The target is flavodoxin from Bacteroidota.

Target sequence: MKKIGIFYGSSTGTTQELAGQIAQRLGVAPGDVHDIASTDVAQLEAYEVLLLGTSTWGAGDLQDDWQDFVDRLAAKDLSGKVVGLFGCGDSYTYDTTFCDGIGRLYEALRETGCRFCGAYIPQDYHFSASMALVQGQLVGLAADQENESEKTSARMEAWIEAMSEAL

Starting binder sequence: SAEKEKKLAKEYLQKGKDIIKLNRPKVSREELEEKIKKKLDIARRKGVSDEIIKKLYEIIMEYLDQ

Structure prediction before any mutation:
């Protein structure tokens, strides 16, 4: 099993809670779950698998802590790293920009040399557009904890199944 | 905590305004009010005090009436 680190940006705790659920499901120790607000980007070097989580703010904006951190991360050579993405959004309020933060992370890291994993076909979702939707697949776990929390377990399993060969 | 409550209040104020911006030409005022109230109920369940919820609703409704 590759060493997994979970890194999240969270303003009111929803993505932090999701990161905790992912850690519990994958057996990731609490010491390997990091809030990027208090994390040096060099700490990611210790992990073979990086699970990166963000909320989406307003009409598609990347969470505040990520706005500076992502530039520092994108400047690194991530060759040999596996990257999985996750995040929270509100598909009922922001139908056309649901979880755009995931898509922004995906685009920012495309040229780092990393291997993305976990893309899955969305099922039973309540959105019409997202930057996280690439060629018919969500490029990360797109969770709607506020409106559809009962669906998160199944969505997480689809994401984990899609990345299982890379773990 | 008071800091978490402040962040939640800011978040749900923005959501209330965005509900108006994104839905106003499509739905009745009564439907907008219901959407806003449902969203503020979520904020209340997350720990935002009734006093702040009332203030948020007043601000959002003033925005609607502009």
């Amino acid at each position: 099993m590759k060493k997994i680190g979970i890194f999240y940006g969270s303003s009111t705790g929803t993505t932090q809670e999701l990161a905790g659920q992912i850690a519990q499901r994958l057996g990731v120790a609490p010491g390997d779950v990091h809030d990027i607000a208090s994390t040096d980007v060099a700490q990611l070097e210790a992990y073979e698998v990086l699970l990166l989580g963000t909320s989406t703010w307003g009409a598609g904006d990347l969470q505040d802590d990520w706005q500076d951190f992502v530039d520092r991360l994108a400047a690194k050579d991530l060759s040999g790293k596996v990257v999985g993405l996750f995040g929270c959004g509100d598909s009922y309020t922001y139908d056309t920009t649901f979880c755009d933060g995931i898509g922004r992370l995906y685009e920012a890291l495309r040229e780092t040399g990393c291997r993305f994993c976990g893309a899955y076909i969305p099922q039973d979702y309540h959105f019409s557009a997202s930057m996280a939707l690439v060629q018919g697949q969500l490029v990360g776990l797109a969770a709607d904890q506020e409106n559809e929390s009962e669906k998160t377990s199944a969505r997480m399993e689809a994401w984990i199944e899609a990345m299982s060969e890379a773990l | 905590s008071a800091e978490k409550e402040k962040k939640l209040a800011k978040e749900y104020l923005q959501k209330g305004k965005d509900i108006i911006k994104l839905n106003r030409p499509k739905v009745s005022r009564e439907e907008l009010e219901e959407k806003i109230k449902k969203k503020l109920d979520i904020a209340r369940r997350k720990g935002v005090s009734d006093e702040i919820i009332k203030k948020l609703y007043e601000i959002i409704m003033e925005y609607l009436d502009q």

All structures and outcomes here are computed rather than measured, so every statement about binding is a prediction drawn from a modeled interface.

The first candidate changes binder Ile42 to Pro in helix 2, where the isoleucine rests against target Glu146. For binding to the target, the mutation is predicted to be detrimental. Pro42 still touches Glu146, so the cost probably comes from proline straining the helix. The starting design remains the incumbent.

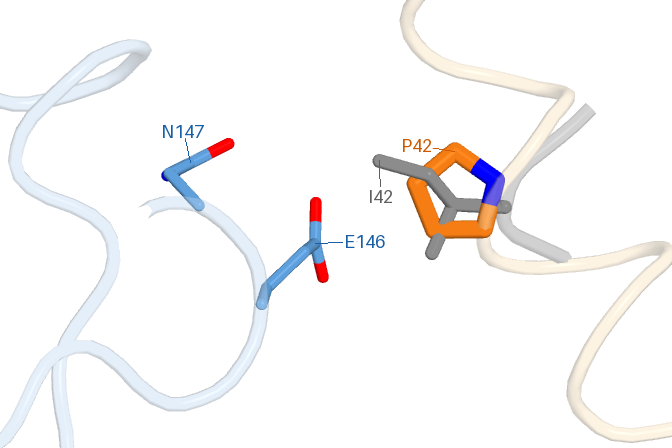
Ile42 to Pro beside target Glu146 and Asn147, with the old side chain gray, the new one orange and target residues blue. The close-ups each come from a single predicted structure, whose polar contacts are dashed; a bond that most other predictions lack is treated as absent in the text.

The next candidate combines Lys7 to Tyr and Lys15 to Arg in binder helix 1. Lys7 grazes target Ser11 and Thr12, while Lys15 lies against target Asp90 and Tyr94 and forms salt bridges with Asp90 and Glu146. The pair is predicted to be strongly unfavorable for binding. Tyr7 stays marginal, and Arg15 keeps the salt bridges but no longer packs against Asp90. Binder Lys39 also loses its hydrogen bond to target Thr93. The bulkier arginine may fit poorly, although neither mutation is isolated.

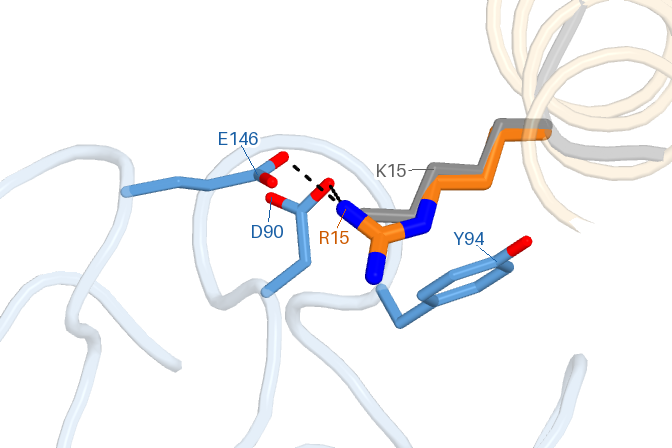
Lys15 to Arg, with target Asp90, Tyr94 and Glu146.

Binder Glu11 to Asp is then paired with Lys39 to Arg. Glu11, in helix 1, hydrogen-bonds to target Thr12, covers Trp57 and sits near the like-charged Glu146. Lys39, in helix 2, forms salt bridges with target Asp90 and Glu146 and hydrogen bonds with Thr93 and Asn147. Under these mutations, the interface is expected to become much weaker. No reliable binding mode emerges. Aspartate may be too short to reach Thr12 and Trp57, but its effect cannot be separated from the arginine's.

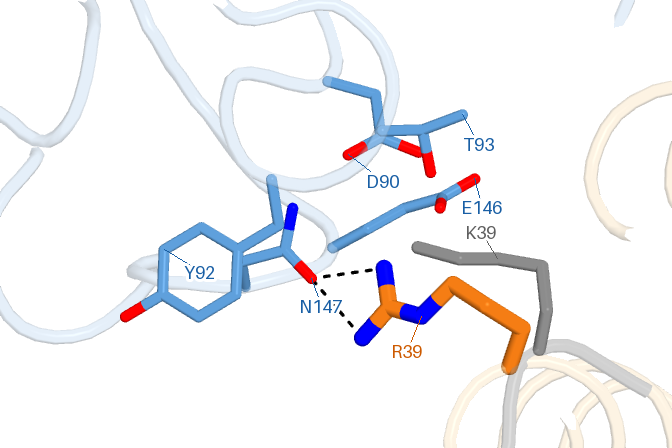
Lys39 to Arg, with target Asp90, Tyr92, Thr93, Glu146 and Asn147.

Binder Tyr12 to Ser removes a helix 1 ring that lies against target Glu146 and hydrogen-bonds to it. The model treats this as a large downgrade to binding. Ser12 makes no lasting contact, and a new one between binder Lys10 and target Trp57 does not compensate. Serine retains a hydroxyl but apparently lacks the reach to use it.

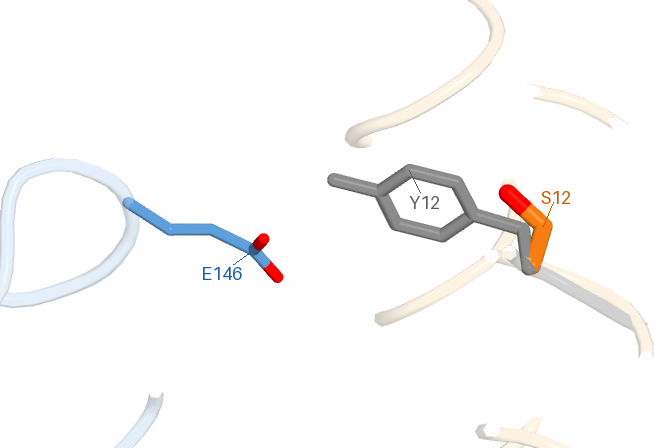
Tyr12 to Ser, with target Glu146.

Glu11 to Lys and Asp18 to Arg together reverse charges along binder helix 1. Glu11 contacts target Thr12 and Trp57, and Asp18 packs against and hydrogen-bonds to target Tyr94. With both in place, the binder is predicted to bind far worse. Its placement becomes uncertain, so new contacts cannot be assigned. Losing the Asp18 hydrogen bond is one possible cause.

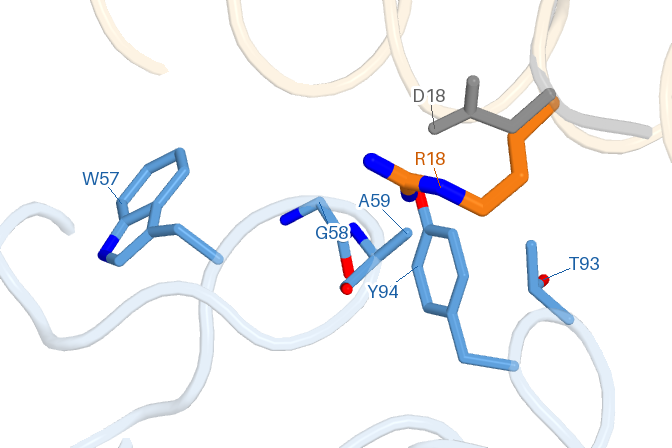
Asp18 to Arg, overlaid on the incumbent's pose, with target Trp57, Gly58, Ala59, Thr93 and Tyr94.

Binder Lys39 to Gln neutralizes the side chain that bridges target Asp90 and Glu146. For predicted binding, the mutation is severely detrimental. The model finds no dependable pose. Glutamine can form hydrogen bonds but not salt bridges, which suggests that this acidic site needs a positive charge.

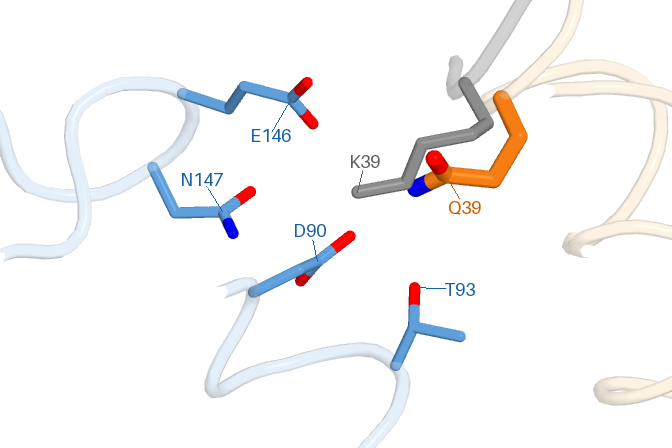
Lys39 to Gln, with target Asp90, Thr93, Glu146 and Asn147.

Binder Leu22 to Asp alters a helix 1 residue that leans on target Tyr94. The mutation is computed to be highly unfavorable for binding. The binder no longer settles into a clear position, probably because a short, charged side chain cannot replace leucine's nonpolar contact with the ring.

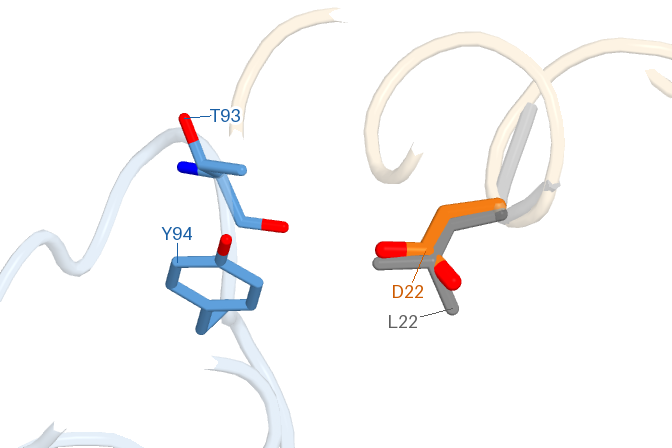
Leu22 to Asp, overlaid on the incumbent's pose, with target Thr93 and Tyr94.

Another candidate joins binder Glu11 to Phe with Tyr12 to Lys, replacing the residues that meet target Thr12 and Trp57 and target Glu146, respectively. Under this pair, the modeled interface becomes much weaker. No trustworthy complex is obtained. Removing Tyr12 could be enough to explain this, given the serine result, so little can be concluded about Phe11.

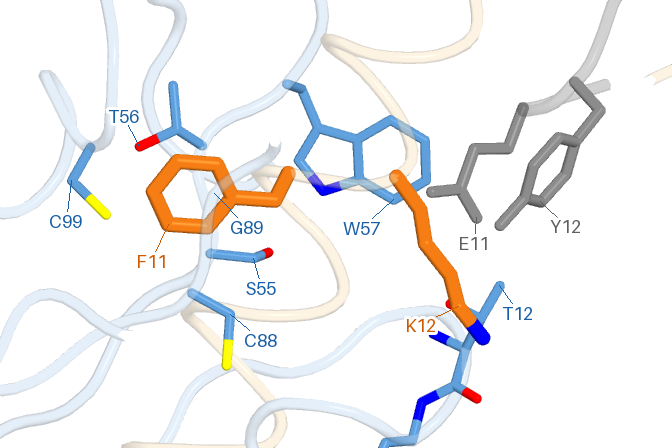
Glu11 to Phe and Tyr12 to Lys, overlaid on the incumbent's pose, with target residues including Thr12, Thr56 and Trp57.

Binder Leu22 to Glu revisits the contact with target Tyr94 using a longer acid. This amounts to a major downgrade in predicted binding. The pose is again unresolved. Since both acids fare badly, burying a negative charge or losing the nonpolar contact is a likelier cause than length. The starting design is still the incumbent.

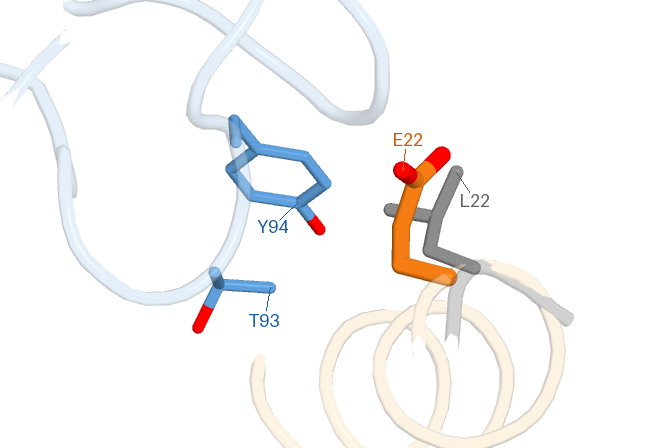
Leu22 to Glu, with target Thr93 and Tyr94.

Binder Lys46 to Arg modifies a helix 2 residue that forms a salt bridge with target Glu146. With arginine in place, the binder is expected to bind better. Arg46 gives up that bridge and hydrogen-bonds to target Thr12, including its backbone, and to Thr14. The guanidinium group's reach and multiple donors probably suit this threonine-rich stretch. This candidate becomes the incumbent.

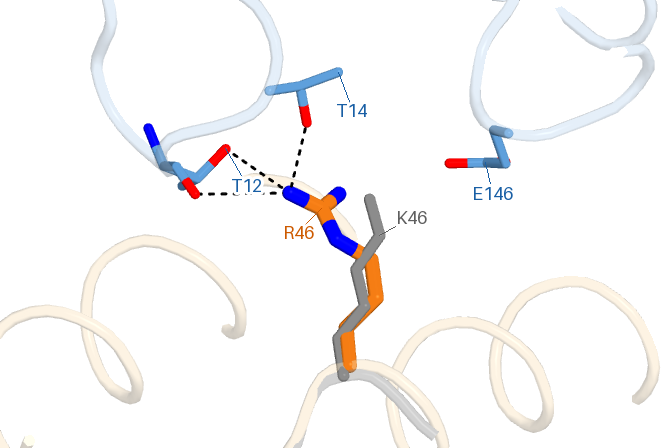
Lys46 to Arg, with target Thr12, Thr14 and Glu146.

On that background, binder Lys15 to Leu replaces the residue that lies along target Tyr94 and pairs with Asp90 and Glu146. For binding, the mutation is predicted to be strongly detrimental. Leu15 packs against target Thr93 and Tyr94 but cannot form salt bridges, and binder Tyr12 and Lys39 also lose contacts. Although Arg46 now pairs with Glu146, nonpolar packing appears a poor substitute for the charge at position 15.

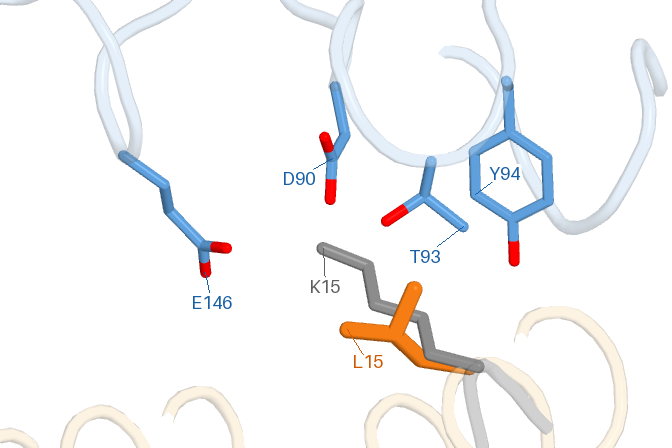
Lys15 to Leu, with target Asp90, Thr93, Tyr94 and Glu146.

Binder Leu8 to Val accompanies Arg46 to Glu. Leu8, in helix 1, rests on target Thr12, and Arg46 hydrogen-bonds to target Thr12 and Thr14. The combination is unfavorable for modeled binding. Val8 preserves its contact, whereas Glu46 has no stable partner. The loss of arginine's hydrogen-bond donors is the more visible explanation, though valine may contribute.

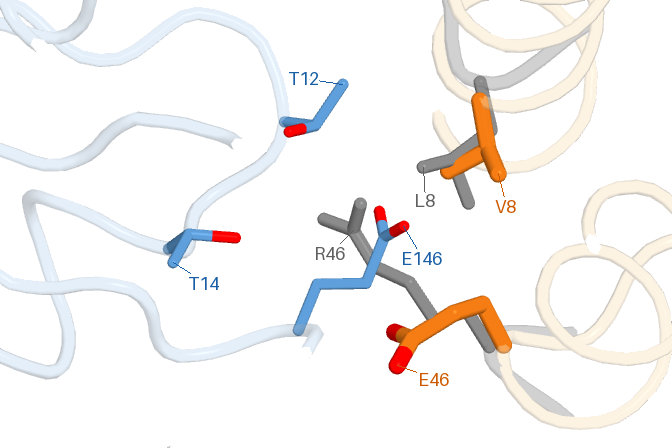
Arg46 to Glu and Leu8 to Val, with target Thr12, Thr14 and Glu146.

Binder Ile42 to Gly removes the side chain that abuts target Glu146. Under this mutation, the interface is predicted to weaken. Gly42 only brushes Glu146, and hydrogen bonds disappear between binder Lys39 and target Asn147 and between binder Arg46 and the target Thr12 backbone. Like proline, glycine is a poor helix former and may unsettle these neighbors.

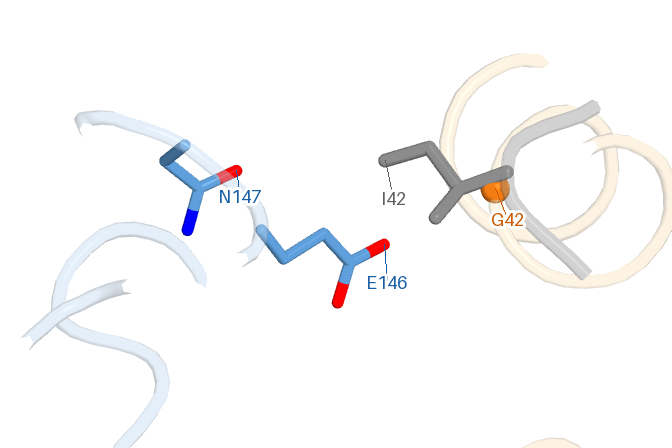
Ile42 to Gly, with target Glu146 and Asn147.

Binder Glu11 to Lys returns, now with Lys54 to Glu in helix 3. Glu11 engages target Thr12 and Trp57, while Lys54 has no persistent target contact. The model rates the pair a downgrade to binding. Lys11 keeps both interactions and removes the like-charge approach to target Glu146, and Glu54 stays off the interface. The contacts do not explain the decline.

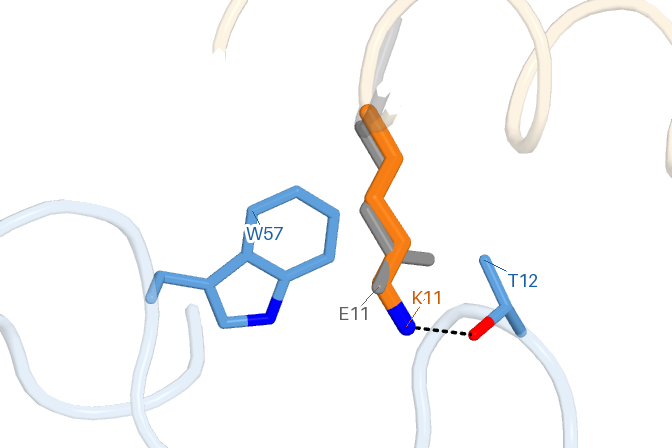
Glu11 to Lys, with target Thr12 and Trp57.

Binder Leu8 to Val is next combined with Lys15 to Arg, altering the contact with target Thr12 and the salt bridges to target Asp90 and Glu146. With these in place, the binder is expected to bind much worse. No pose is well supported. Both candidates containing Arg15 fare very poorly, hinting that lysine's shape matters as well as its charge, but each carries a second mutation.

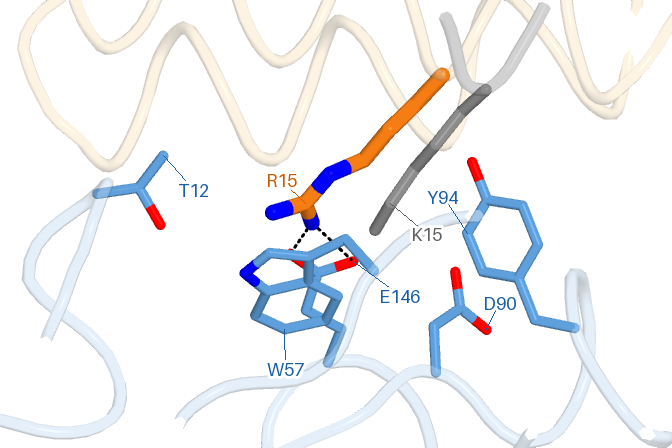
Lys15 to Arg, with target Thr12, Trp57, Asp90, Tyr94 and Glu146.

Leu8 to Met and Ile19 to Ala both fall in binder helix 1, where Leu8 meets target Thr12 and Ile19 only skims target Thr93. For predicted binding, the pair is markedly detrimental. The complex cannot be modeled with confidence, and these modest contacts do not account for that. Ile19 may help support the binder's own fold. The incumbent still carries only Lys46 to Arg.

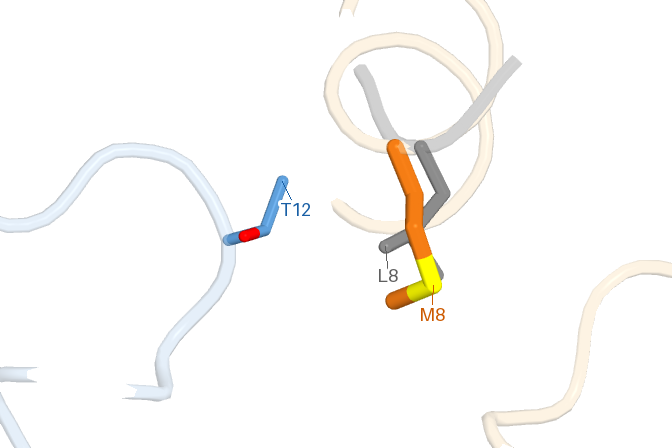
Leu8 to Met, with target Thr12.

Binder Glu11 to Tyr is paired with Lys39 to Arg. Glu11 contacts target Thr12 and Trp57 close to Glu146, and Lys39 engages target Asp90, Thr93, Glu146 and Asn147. The pair is predicted to be favorable for binding. Tyr11 packs against Thr12 and Trp57, giving up a hydrogen bond but removing the repulsive charge. Arg39 retains the salt bridges and the bond to Asn147, while binder Lys15 gains contact with Thr93 and Arg46 pairs with Glu146. Aromatic packing may help, but neither mutation is isolated. The earlier decline with Arg39 may therefore reflect Asp11 or the absence of Arg46. Both mutations enter the incumbent.

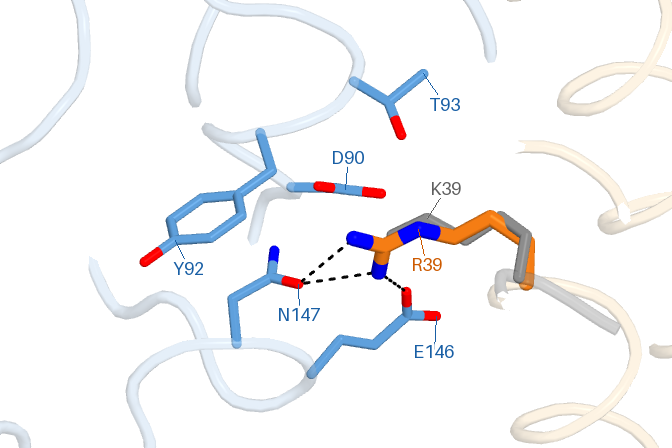
Lys39 to Arg, with target Asp90, Tyr92, Thr93, Glu146 and Asn147.

Binder Leu22 to Phe then accompanies Arg39 to Asn. Leu22 lies on target Tyr94, and Arg39 links target Asp90, Glu146 and Asn147. Under these mutations, the computed interface becomes far weaker. Phe22 keeps Tyr94 and reaches target Ala59, but Asn39 holds no lasting contact, and binder Arg46 loses a hydrogen bond to target Thr12. As with glutamine, the missing charge at position 39 is the likely cause, leaving the value of Phe22 unsettled.

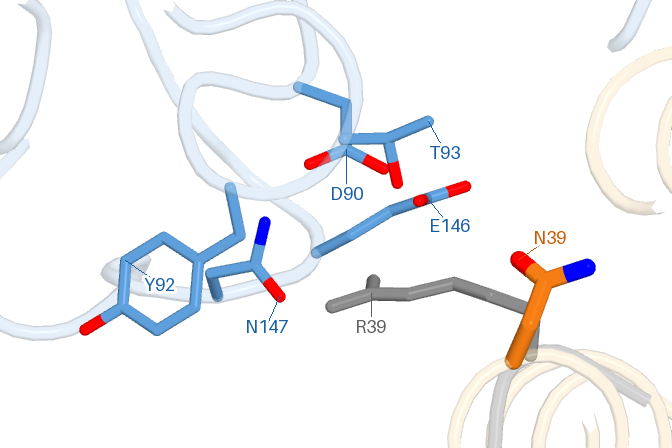
Arg39 to Asn, with target Asp90, Tyr92, Thr93, Glu146 and Asn147.

Lys7 to Ala and Lys17 to Leu remove charges from binder helix 1. Lys7 lightly touches target Ser11, Thr12 and Trp57, and Lys17 has no consistent target contact. The model counts the pair as an upgrade to binding. Ala7 remains marginal and Leu17 stays clear of the target. Binder Arg39 gains a hydrogen bond to target Thr93, while Arg46 loses one to Thr12 and its bridge to Glu146. These shifts do not clearly explain the gain, although both new residues favor helices and may steady the fold. Both are retained.

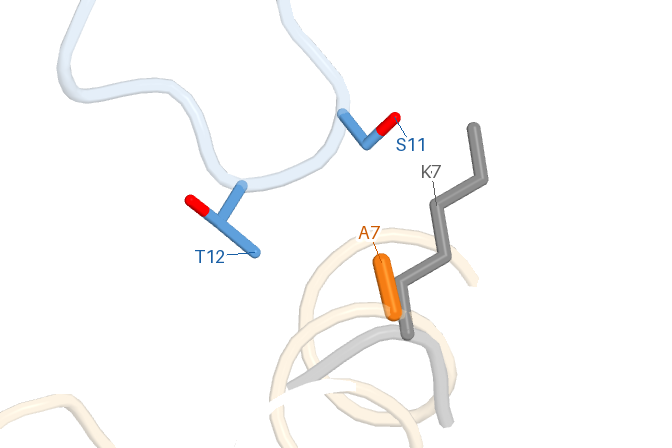
Lys7 to Ala, with target Ser11 and Thr12.

This incumbent is the best design overall, carrying Lys7 to Ala, Glu11 to Tyr, Lys17 to Leu, Lys39 to Arg and Lys46 to Arg. Its interface is modeled with confidence, and it is predicted to bind far better than the starting design.

Final binder sequence: SAEKEKALAKYYLQKGLDIIKLNRPKVSREELEEKIKKRLDIARRRGVSDEIIKKLYEIIMEYLDQ

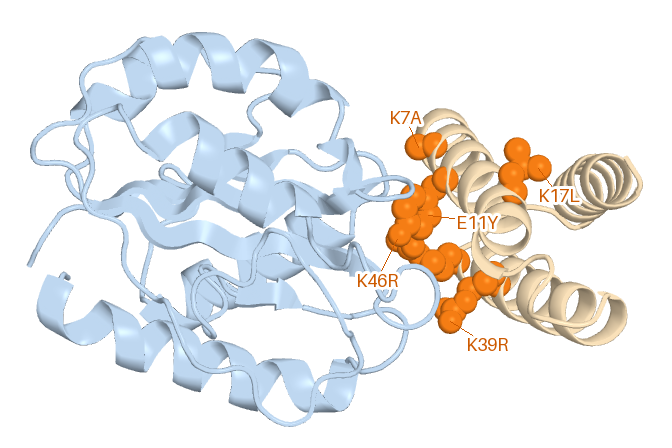
The final complex, with the target pale blue, the binder pale orange and side chains that differ from the start as orange spheres.

The predictions favor a binder that meets target Asp90 and Glu146 with positive charge, from lysine at binder position 15 and lysine or arginine at 39. Target Glu146 is further held by binder Tyr12 and Ile42. Target Tyr94 is best served by nonpolar Leu22 alongside the hydrogen-bonding Asp18. At target Thr12, Thr14 and Trp57, the preferred arrangement has binder Arg46 donating hydrogen bonds while Leu8 and Tyr11 provide packing, although Tyr11 is supported only together with Arg39. The predictions disfavor neutral residues at binder positions 15 and 39, acids at 22, loss of the ring at 12, and proline or glycine at 42. Arg15 and Glu46 are also best avoided, on the less direct evidence of paired mutations.